# Reading mutations in a minibinder against an Aerococcus DUF1795 protein

A glutamate on a loop, with aromatic side chains nearby, marks this site on the target, a DUF1795 domain-containing protein from Aerococcus. All structures and binding outcomes here are computed predictions, not measurements.

Target sequence: MTGIVFTEEDKRLTVDILGYEFKDLSANDDIFDRNWLKLEFSYSDSVKSFKQVDPCLLSFELGEIIESIHSLISGKKTAVLKKFTEPYLTLAITQIDHSYTFQISFVYDTKDNDWKEVCLCQTLNSEELKQLNLQLKDFFQRYPVR

Starting 82-residue minibinder: MAVFLRDREGKRRRITVLPNGIVRLPVQEDGETKILSAQISKDGELQLKNSSIDNPELAEALFDWLQDPEVVEAILEAFEAQ

This is the structural model for those sequences.
């Protein structure tokens, strides 16, 4: 399975999950350390292109995203803002009429101890949002909470 | 809870203190963010728990820095505030 692709105009972001950061469970009894997932961010636009690997997502946070998207699809909510334990990634989804405005941003580190942010906004219809959630569920099945 | 400090070389560091006393330090190594993870006790003692840093000298230097009294005090304050 390839990563999840987000596009807006000339911007393209691919997010993939490479695995758990700490693979050896016998040496690790901490619920947070057992569940950090390495995300690979591949970003390009007309000006720049870069790739960054960051263990910034907890497996149970992935589960929470899946539940949040389900709440949007089922009509229980019209907006979701996911606050992550590590603030490198932000995710907001807002329903407008029959569409969903999906905003994703992440912060990357530069050489001079400066942080920069890239942001994409993509509108999805209901079917596209369901397909996104199926991709997330596939990741979660491969990288469940341990 | 985030704690922002400058290390011994003046580089800005962010430390995440988790409710169970795990202290997480993200470290940039070879274009990838790695984790140094330690446990803090209520009396301020740190014990290394995990590290994905490939360079052992870097991991050792950063873990030693975490044990500086000023750093431990900030970490404990964040831990006790939770």
């Amino acid at each position: 399975m390839t990563g999840i692709v987000f596009t807006e105009e000339d911007k393209r972001l691919t997010v993939d999950i490479l695995g758990y950061e700490f693979k050896d469970l016998s040496a690790n009894d901490d619920i947070f350390d057992r569940n950090w997932l390495k995300l690979e961010f591949s970003y390009s636009d007309s000006v720049k292109s870069f790739k960054q690997v960051d263990p910034c997502l907890l497996s149970f946070e992935l589960g929470e995203i899946i539940e949040s998207i389900h709440s949007l699809i089922s009509g229980k909510k019209t907006a979701v803002l996911k606050k992550f334990t590590e603030p490198y990634l932000t995710l907001a989804i807002t329903q407008i009429d029959h569409s969903y405005t999906f905003q994703i941003s992440f912060v990357y580190d530069t050489k001079d101890n400066d942080w920069k942010e890239v942001c994409l906004c993509q509108t999805l219809n209901s079917e596209e949002l369901k397909q996104l959630n199926l991709q997330l569920k596939d990741f979660f099945q491969r990288y469940p909470v341990r | 809870m985030a704690v922002f400090l400058r290390d011994r070389e003046g580089k800005r560091r962010r430390i995440t203190v988790l409710p169970n006393g795990i202290v997480r330090l993200p470290v940039q190594e070879d274009g990838e963010t790695k984790i140094l993870s330690a446990q803090i006790s209520k009396d301020g003692e740190l014990q290394l728990k995990n590290s994905s840093i490939d360079n052992p000298e870097l991991a050792e230097a950063l873990f030693d820095w975490l044990q500086d009294p000023e750093v431990v005090e900030a970490i404990l304050e964040a831990f006790e505030a939770q």

Each trial mutates the best design so far, initially the starting design. Residues belong to the binder unless identified as the target's.

## Trial 1: T33V

T33, on strand 4, forms a backbone hydrogen bond with target V53 and rests against target D54 and P55. Would T33V mature affinity? No, predicted affinity erodes sharply.

No reliable binding arrangement emerges. Valine is about the same size as threonine, so the missing hydroxyl may be responsible.

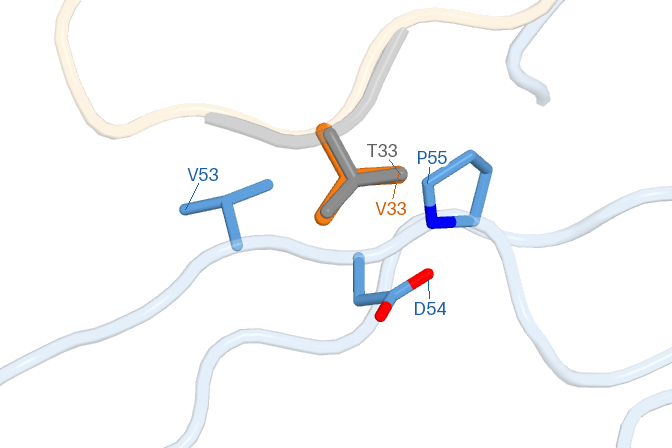
T33V laid onto the earlier pose, with the old side chain gray, the new one orange, and target V53, D54 and P55 blue. Dashes in these pictures mark polar contacts in a single prediction; the description keeps to bonds found in a majority of the models.

## Trial 2: S37H

S37, also on strand 4, hydrogen-bonds to target D33. Will the target be bound less tightly after S37H? Yes, the prediction is for looser binding.

The binder's placement becomes uncertain, perhaps because a ring cannot fit where serine's small hydroxyl sits.

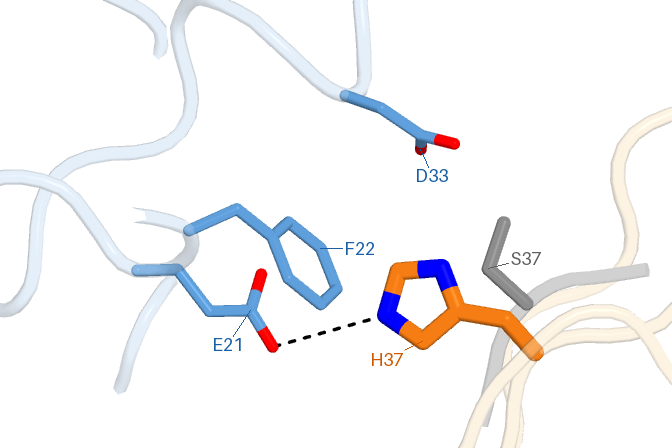
S37H beside target E21, F22 and D33.

## Trial 3: R14K

R14, on strand 2, forms a salt bridge with target E86, lies against target P87, Y88 and W115, and hydrogen-bonds to that tyrosine. Is R14K favourable for binding? It is predicted to be neutral, and the starting design stays.

The binder sits differently, with K14 touching target W36 and P55, bonding to the proline's backbone and pairing with target E86. These contacts may offset those given up.

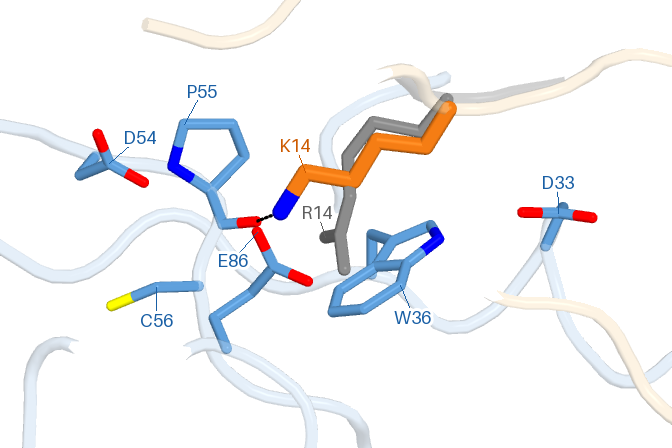
R14K with the old binder laid onto the new pose, near target W36, P55 and E86.

## Trial 4: I35V

I35, on strand 4, nestles against target E21, F22 and P55. How should I35V rank against the best design so far? Above it in predicted binding, so V35 is carried forward.

Valine keeps only the contact with target E21. T16 gains packing against target E86 as R24 loses it, and N50 loses a hydrogen bond to target N28. The smaller side chain may let the sheet settle, but the contacts do not clearly explain the gain.

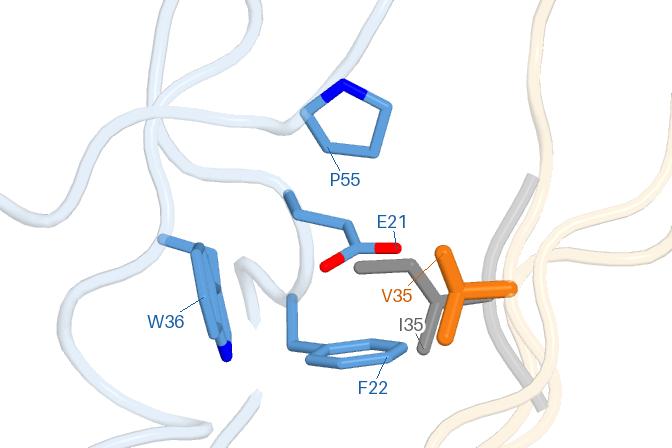
I35V among target E21, F22, W36 and P55.

## Trial 5: S37E

S37 offers its hydroxyl to target D33. Does S37E strengthen or weaken the complex? It greatly weakens the modelled complex.

The variant has no dependable pose. Glutamate probably repels the aspartate, and the histidine result suggests that extra bulk is also unwelcome.

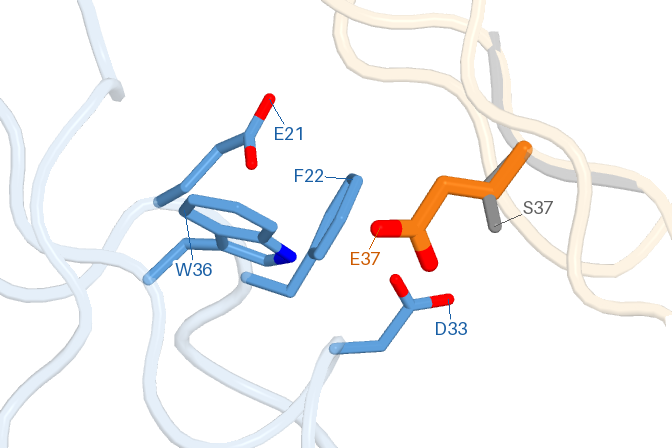
S37E laid onto the earlier pose, near target E21, F22, D33 and W36.

## Trial 6: R14K

With V35 in place, R14 still touches target P87, Y88 and W115 and hydrogen-bonds to the tyrosine. Would R14K mature affinity in this design? No, computed affinity erodes.

The pose shifts again, and K14 again reaches target W36, P55 and E86. The same exchange is neutral alongside I35, so its cost seems to depend on the surrounding sequence.

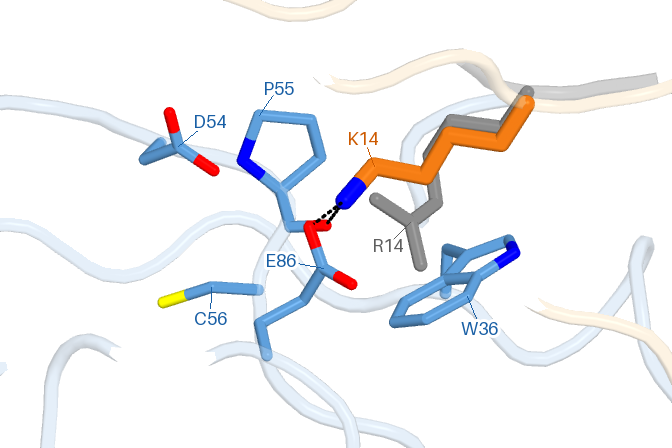
R14K with the old binder laid onto the new pose, beside target W36, D54, P55 and E86.

## Trial 7: R12I

R12, on strand 2, leans on target W115. Will the target be bound less tightly after R12I? No, it is predicted to be bound more tightly, and I12 joins V35 in the best design so far.

I12 makes a backbone hydrogen bond to target N113, while R14 loses contact with target W115. Isoleucine favours strands and may steady the backbone for that bond.

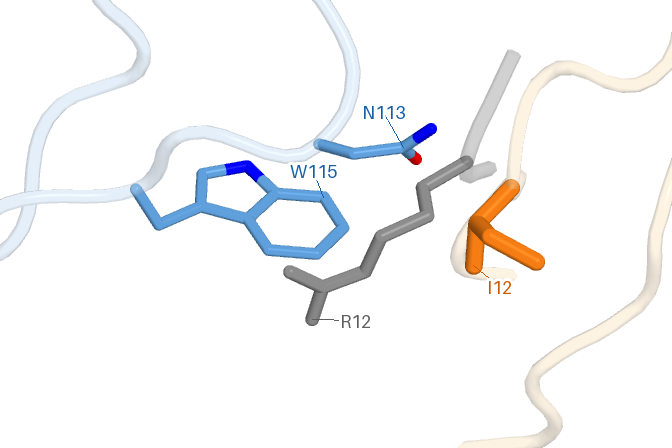
R12I beside target N113 and W115.

## Trial 8: L18H

L18, on strand 2, lies against the ring of target F32. Is L18H a favourable change? No, it is predicted to be strongly unfavourable.

H18 instead meets target W36 and T85 and hydrogen-bonds to target E86. Despite some gains elsewhere, R14 loses a salt bridge to target E86, and N20 lets go of target D30 and F32. The new contacts apparently cannot replace leucine's hydrophobic fit.

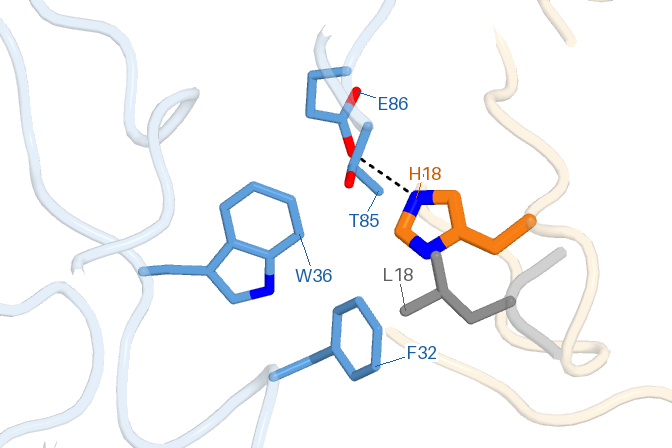
L18H among target F32, W36, T85 and E86.

## Trial 9: R24E

R24, on strand 3, forms salt bridges with target E21 and E86, touches target W36 and bonds to the backbone of target P55. Where should R24E rank against the best design so far? Far below it in predicted binding.

No convincing complex forms. Reversing the charge likely turns attraction to both glutamates into repulsion.

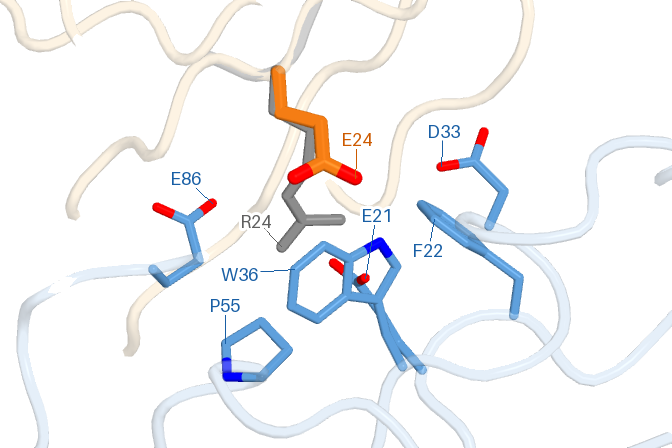
R24E laid onto the earlier pose, among target E21, W36, P55 and E86.

## Trial 10: L18N

L18 gives target F32 a nonpolar partner. Does L18N strengthen or weaken the complex? It is predicted to weaken it severely.

N18 only grazes target F32, W36 and T85, and I12 loses its bond to target N113. As with histidine, a polar side chain seems a poor match for the phenyl ring.

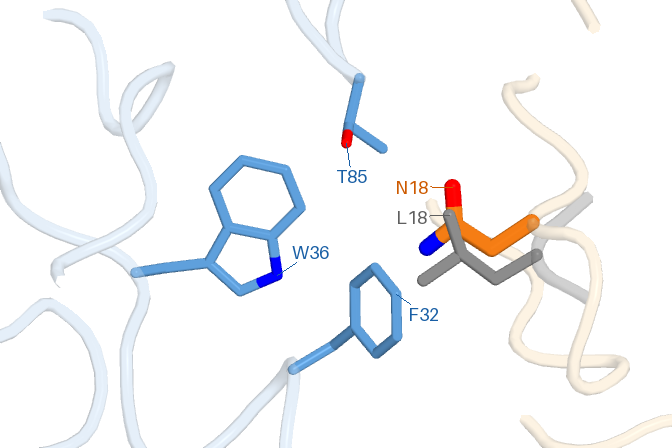
L18N near target F32, W36 and T85.

## Trial 11: K49E

K49, on strand 5, forms a salt bridge with target D29. Would K49E count as affinity maturation? No, it lowers predicted affinity.

E49 merely brushes target D33, while R14 trades its salt bridge with target E86 for contact with target W115. Another negative charge probably suits this aspartate-rich stretch poorly.

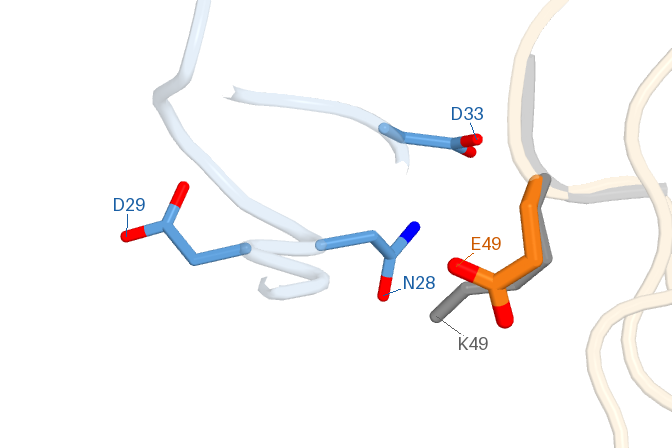
K49E near target N28, D29 and D33.

## Trial 12: N20K

N20, in a loop, hydrogen-bonds to target D30 and touches target F32. Will N20K loosen the hold on the target? No, modelled binding is about equally tight, and N20 stays.

K20 finds no lasting partner. However, I22 now meets target F32 and K49 pairs with target D30, which may compensate.

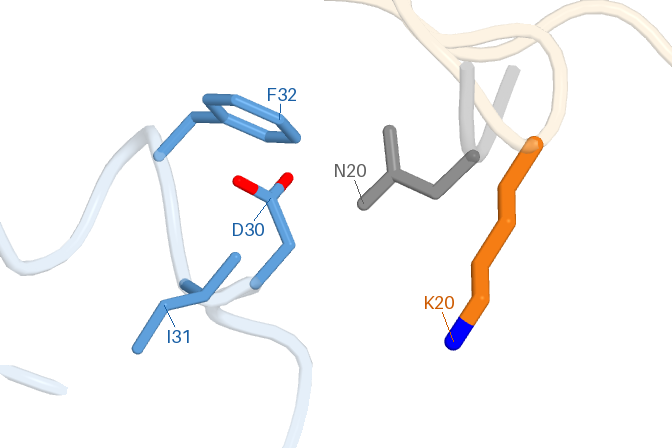
N20K beside target D30, I31 and F32.

## Trial 13: N20D

N20D puts the opposite charge in place of the amide that contacts target D30 and F32. Is this favourable? It is predicted to be neither helpful nor harmful, and is not kept.

D20 also disengages, and I22 and K49 gain the same contacts as before. Since either charge is tolerated, this loop side chain's contacts appear replaceable.

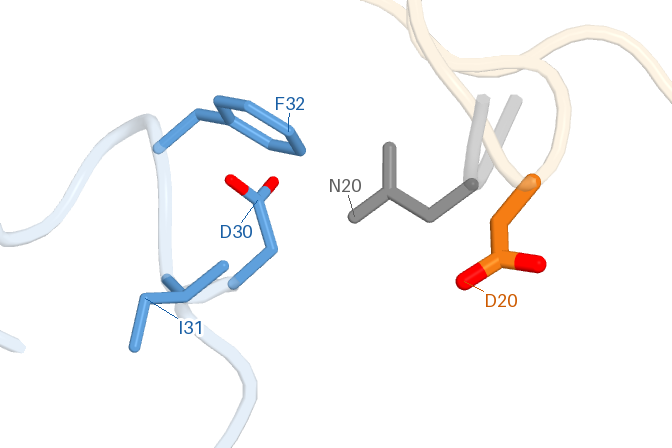
N20D beside target D30, I31 and F32.

## Trial 14: N50S

N50, on strand 5, touches target F22 and hydrogen-bonds to target D33. How should N50S rank against the best design so far? Below it in computed binding.

S50 still touches target F22 but bonds to target N28 instead, and I12 loses its bond to target N113. Serine may be too short to reach the aspartate.

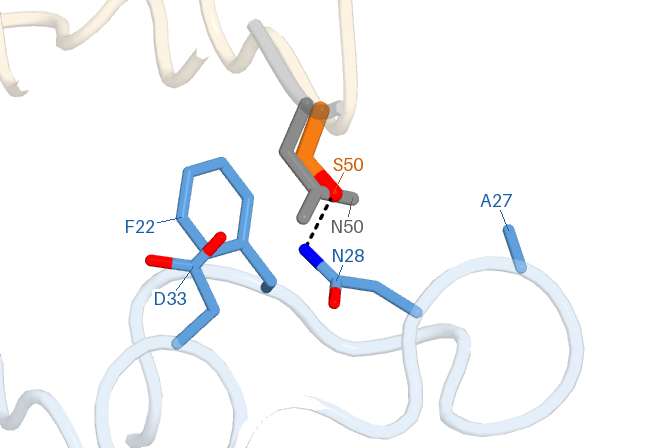
N50S among target F22, A27, N28 and D33.

## Trial 15: K49H

K49 pairs its positive charge with target D29. Does K49H strengthen or weaken the complex? It weakens the predicted complex.

H49 hydrogen-bonds to target D30 and D33, but the salt bridge disappears, as does the bond from I12 to target N113. Histidine is mostly uncharged, so both mutations at this position suggest that positive charge matters.

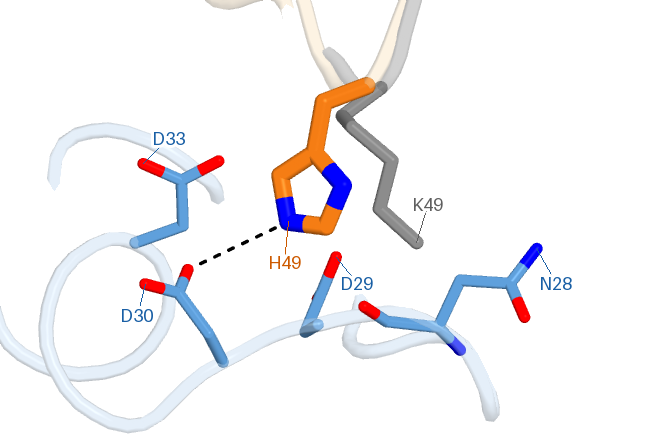
K49H among target N28, D29, D30 and D33.

## Trial 16: S52E

S52, in a loop, now only skims target E21 and F22. Would S52E mature affinity? No, expected affinity falls steeply.

The binder cannot be placed with confidence. A longer, acidic side chain may crowd this edge and repel target E21.

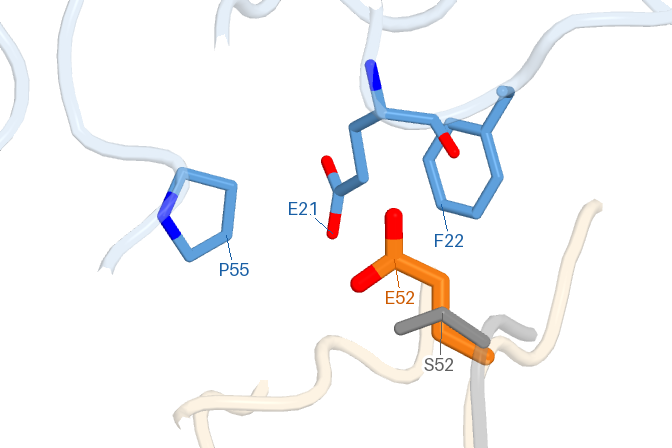
S52E laid onto the earlier pose, near target E21, F22 and P55.

## Trial 17: S52P

S52P replaces the same serine, lightly touching target E21 and F22, with a rigid ring. Will the target be held less tightly? Yes, far less tightly in the prediction.

P52 makes no stable contact. New contacts appear elsewhere, but I12, R14 and V35 lose interactions with target N113, E86 and E21, respectively. Proline may distort the loop and shift the binder, so charge alone is unlikely to explain this position's sensitivity.

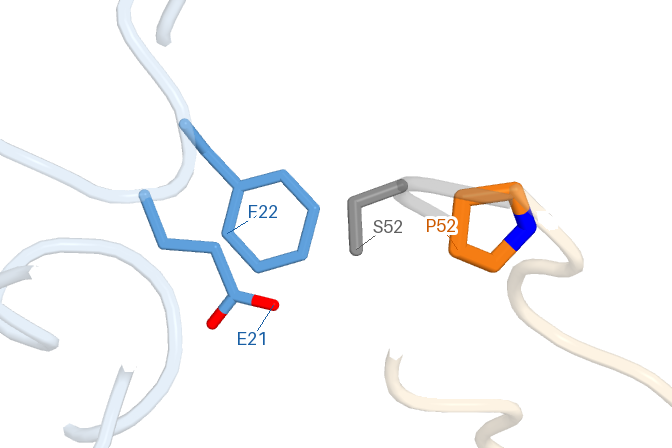
S52P beside target E21 and F22.

## Trial 18: L18Y

L18Y puts an aromatic ring where leucine meets target F32. Is that favourable for binding? No, the predicted effect is very unfavourable.

Like histidine, Y18 turns to target W36 and T85 and bonds to target E86, which loses its hydrogen bond with T16. All three replacements give up close packing with target F32, the likeliest shared cause.

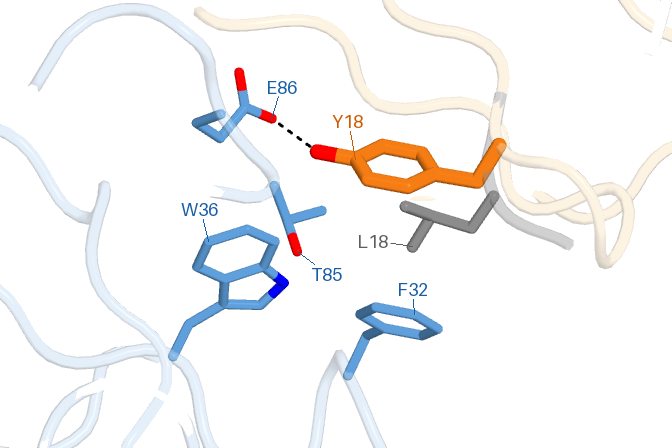
L18Y among target F32, W36, T85 and E86.

## Trial 19: P26R

P26, on strand 3, scarcely reaches target Y88. How should P26R rank against the best design so far? Far above it in predicted binding, so R26 is kept.

R26 forms salt bridges with target D54 and E86 and lies against target E86 and Y88. Q28 now touches target D109, G31 pairs backbones with target V53, and R14 exchanges its bridge to target E86 for contact with target W115. Both the added charge and the removal of proline from a strand may help, and this trial cannot separate them.

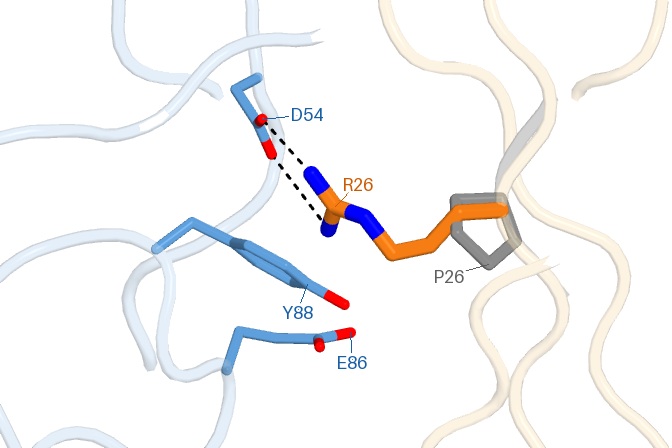
P26R among target D54, E86 and Y88.

## The design with R12I, P26R and I35V

The overall best design carries these three mutations. It has a confidently modelled interface and is predicted to bind far better than the start.

Final sequence: MAVFLRDREGKIRRITVLPNGIVRLRVQEDGETKVLSAQISKDGELQLKNSSIDNPELAEALFDWLQDPEVVEAILEAFEAQ

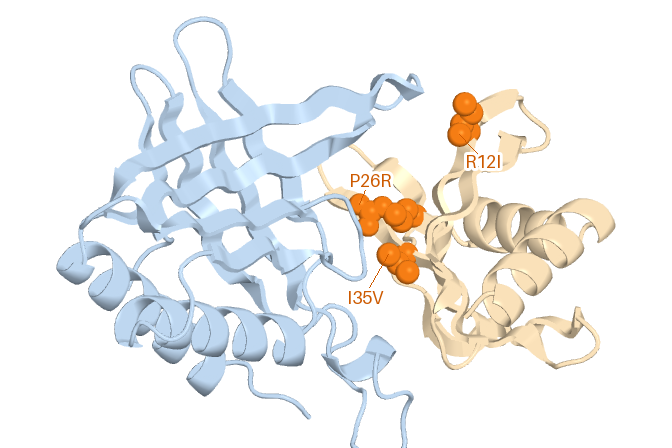
The whole final complex, with the target pale blue, the binder pale orange, and the side chains changed by R12I, P26R and I35V as orange spheres.

## What this target wants from a binder

The predictions favour a sheet that presents positive charge to an acidic surface. Arginines at 24 and 26 share target E86, reach target E21 and D54 respectively, and lie against aromatic rings. Arginine at 14 matches or beats lysine. Lysine at 49 beats glutamate and histidine, although its salt bridge is absent from the final interface.

Around these charges, the predictions favour modest side chains: leucine at 18 against target F32, valine at 35 against target E21, and isoleucine at 12, which ends up against target W115. Small polar residues supply hydrogen bonds, with T33 reaching target V53 and D54, and S37 and N50 sharing target D33.

The changes to avoid, by these predictions, are acidic residues at 24, 37, 49 or 52, bulk at 37, polar groups at 18, valine at 33, serine at 50, and proline at 26 or 52. Contacts alone are an imperfect guide: position 20 gives up its contacts at no apparent cost, while the lightly engaged S52 tolerates neither replacement tried.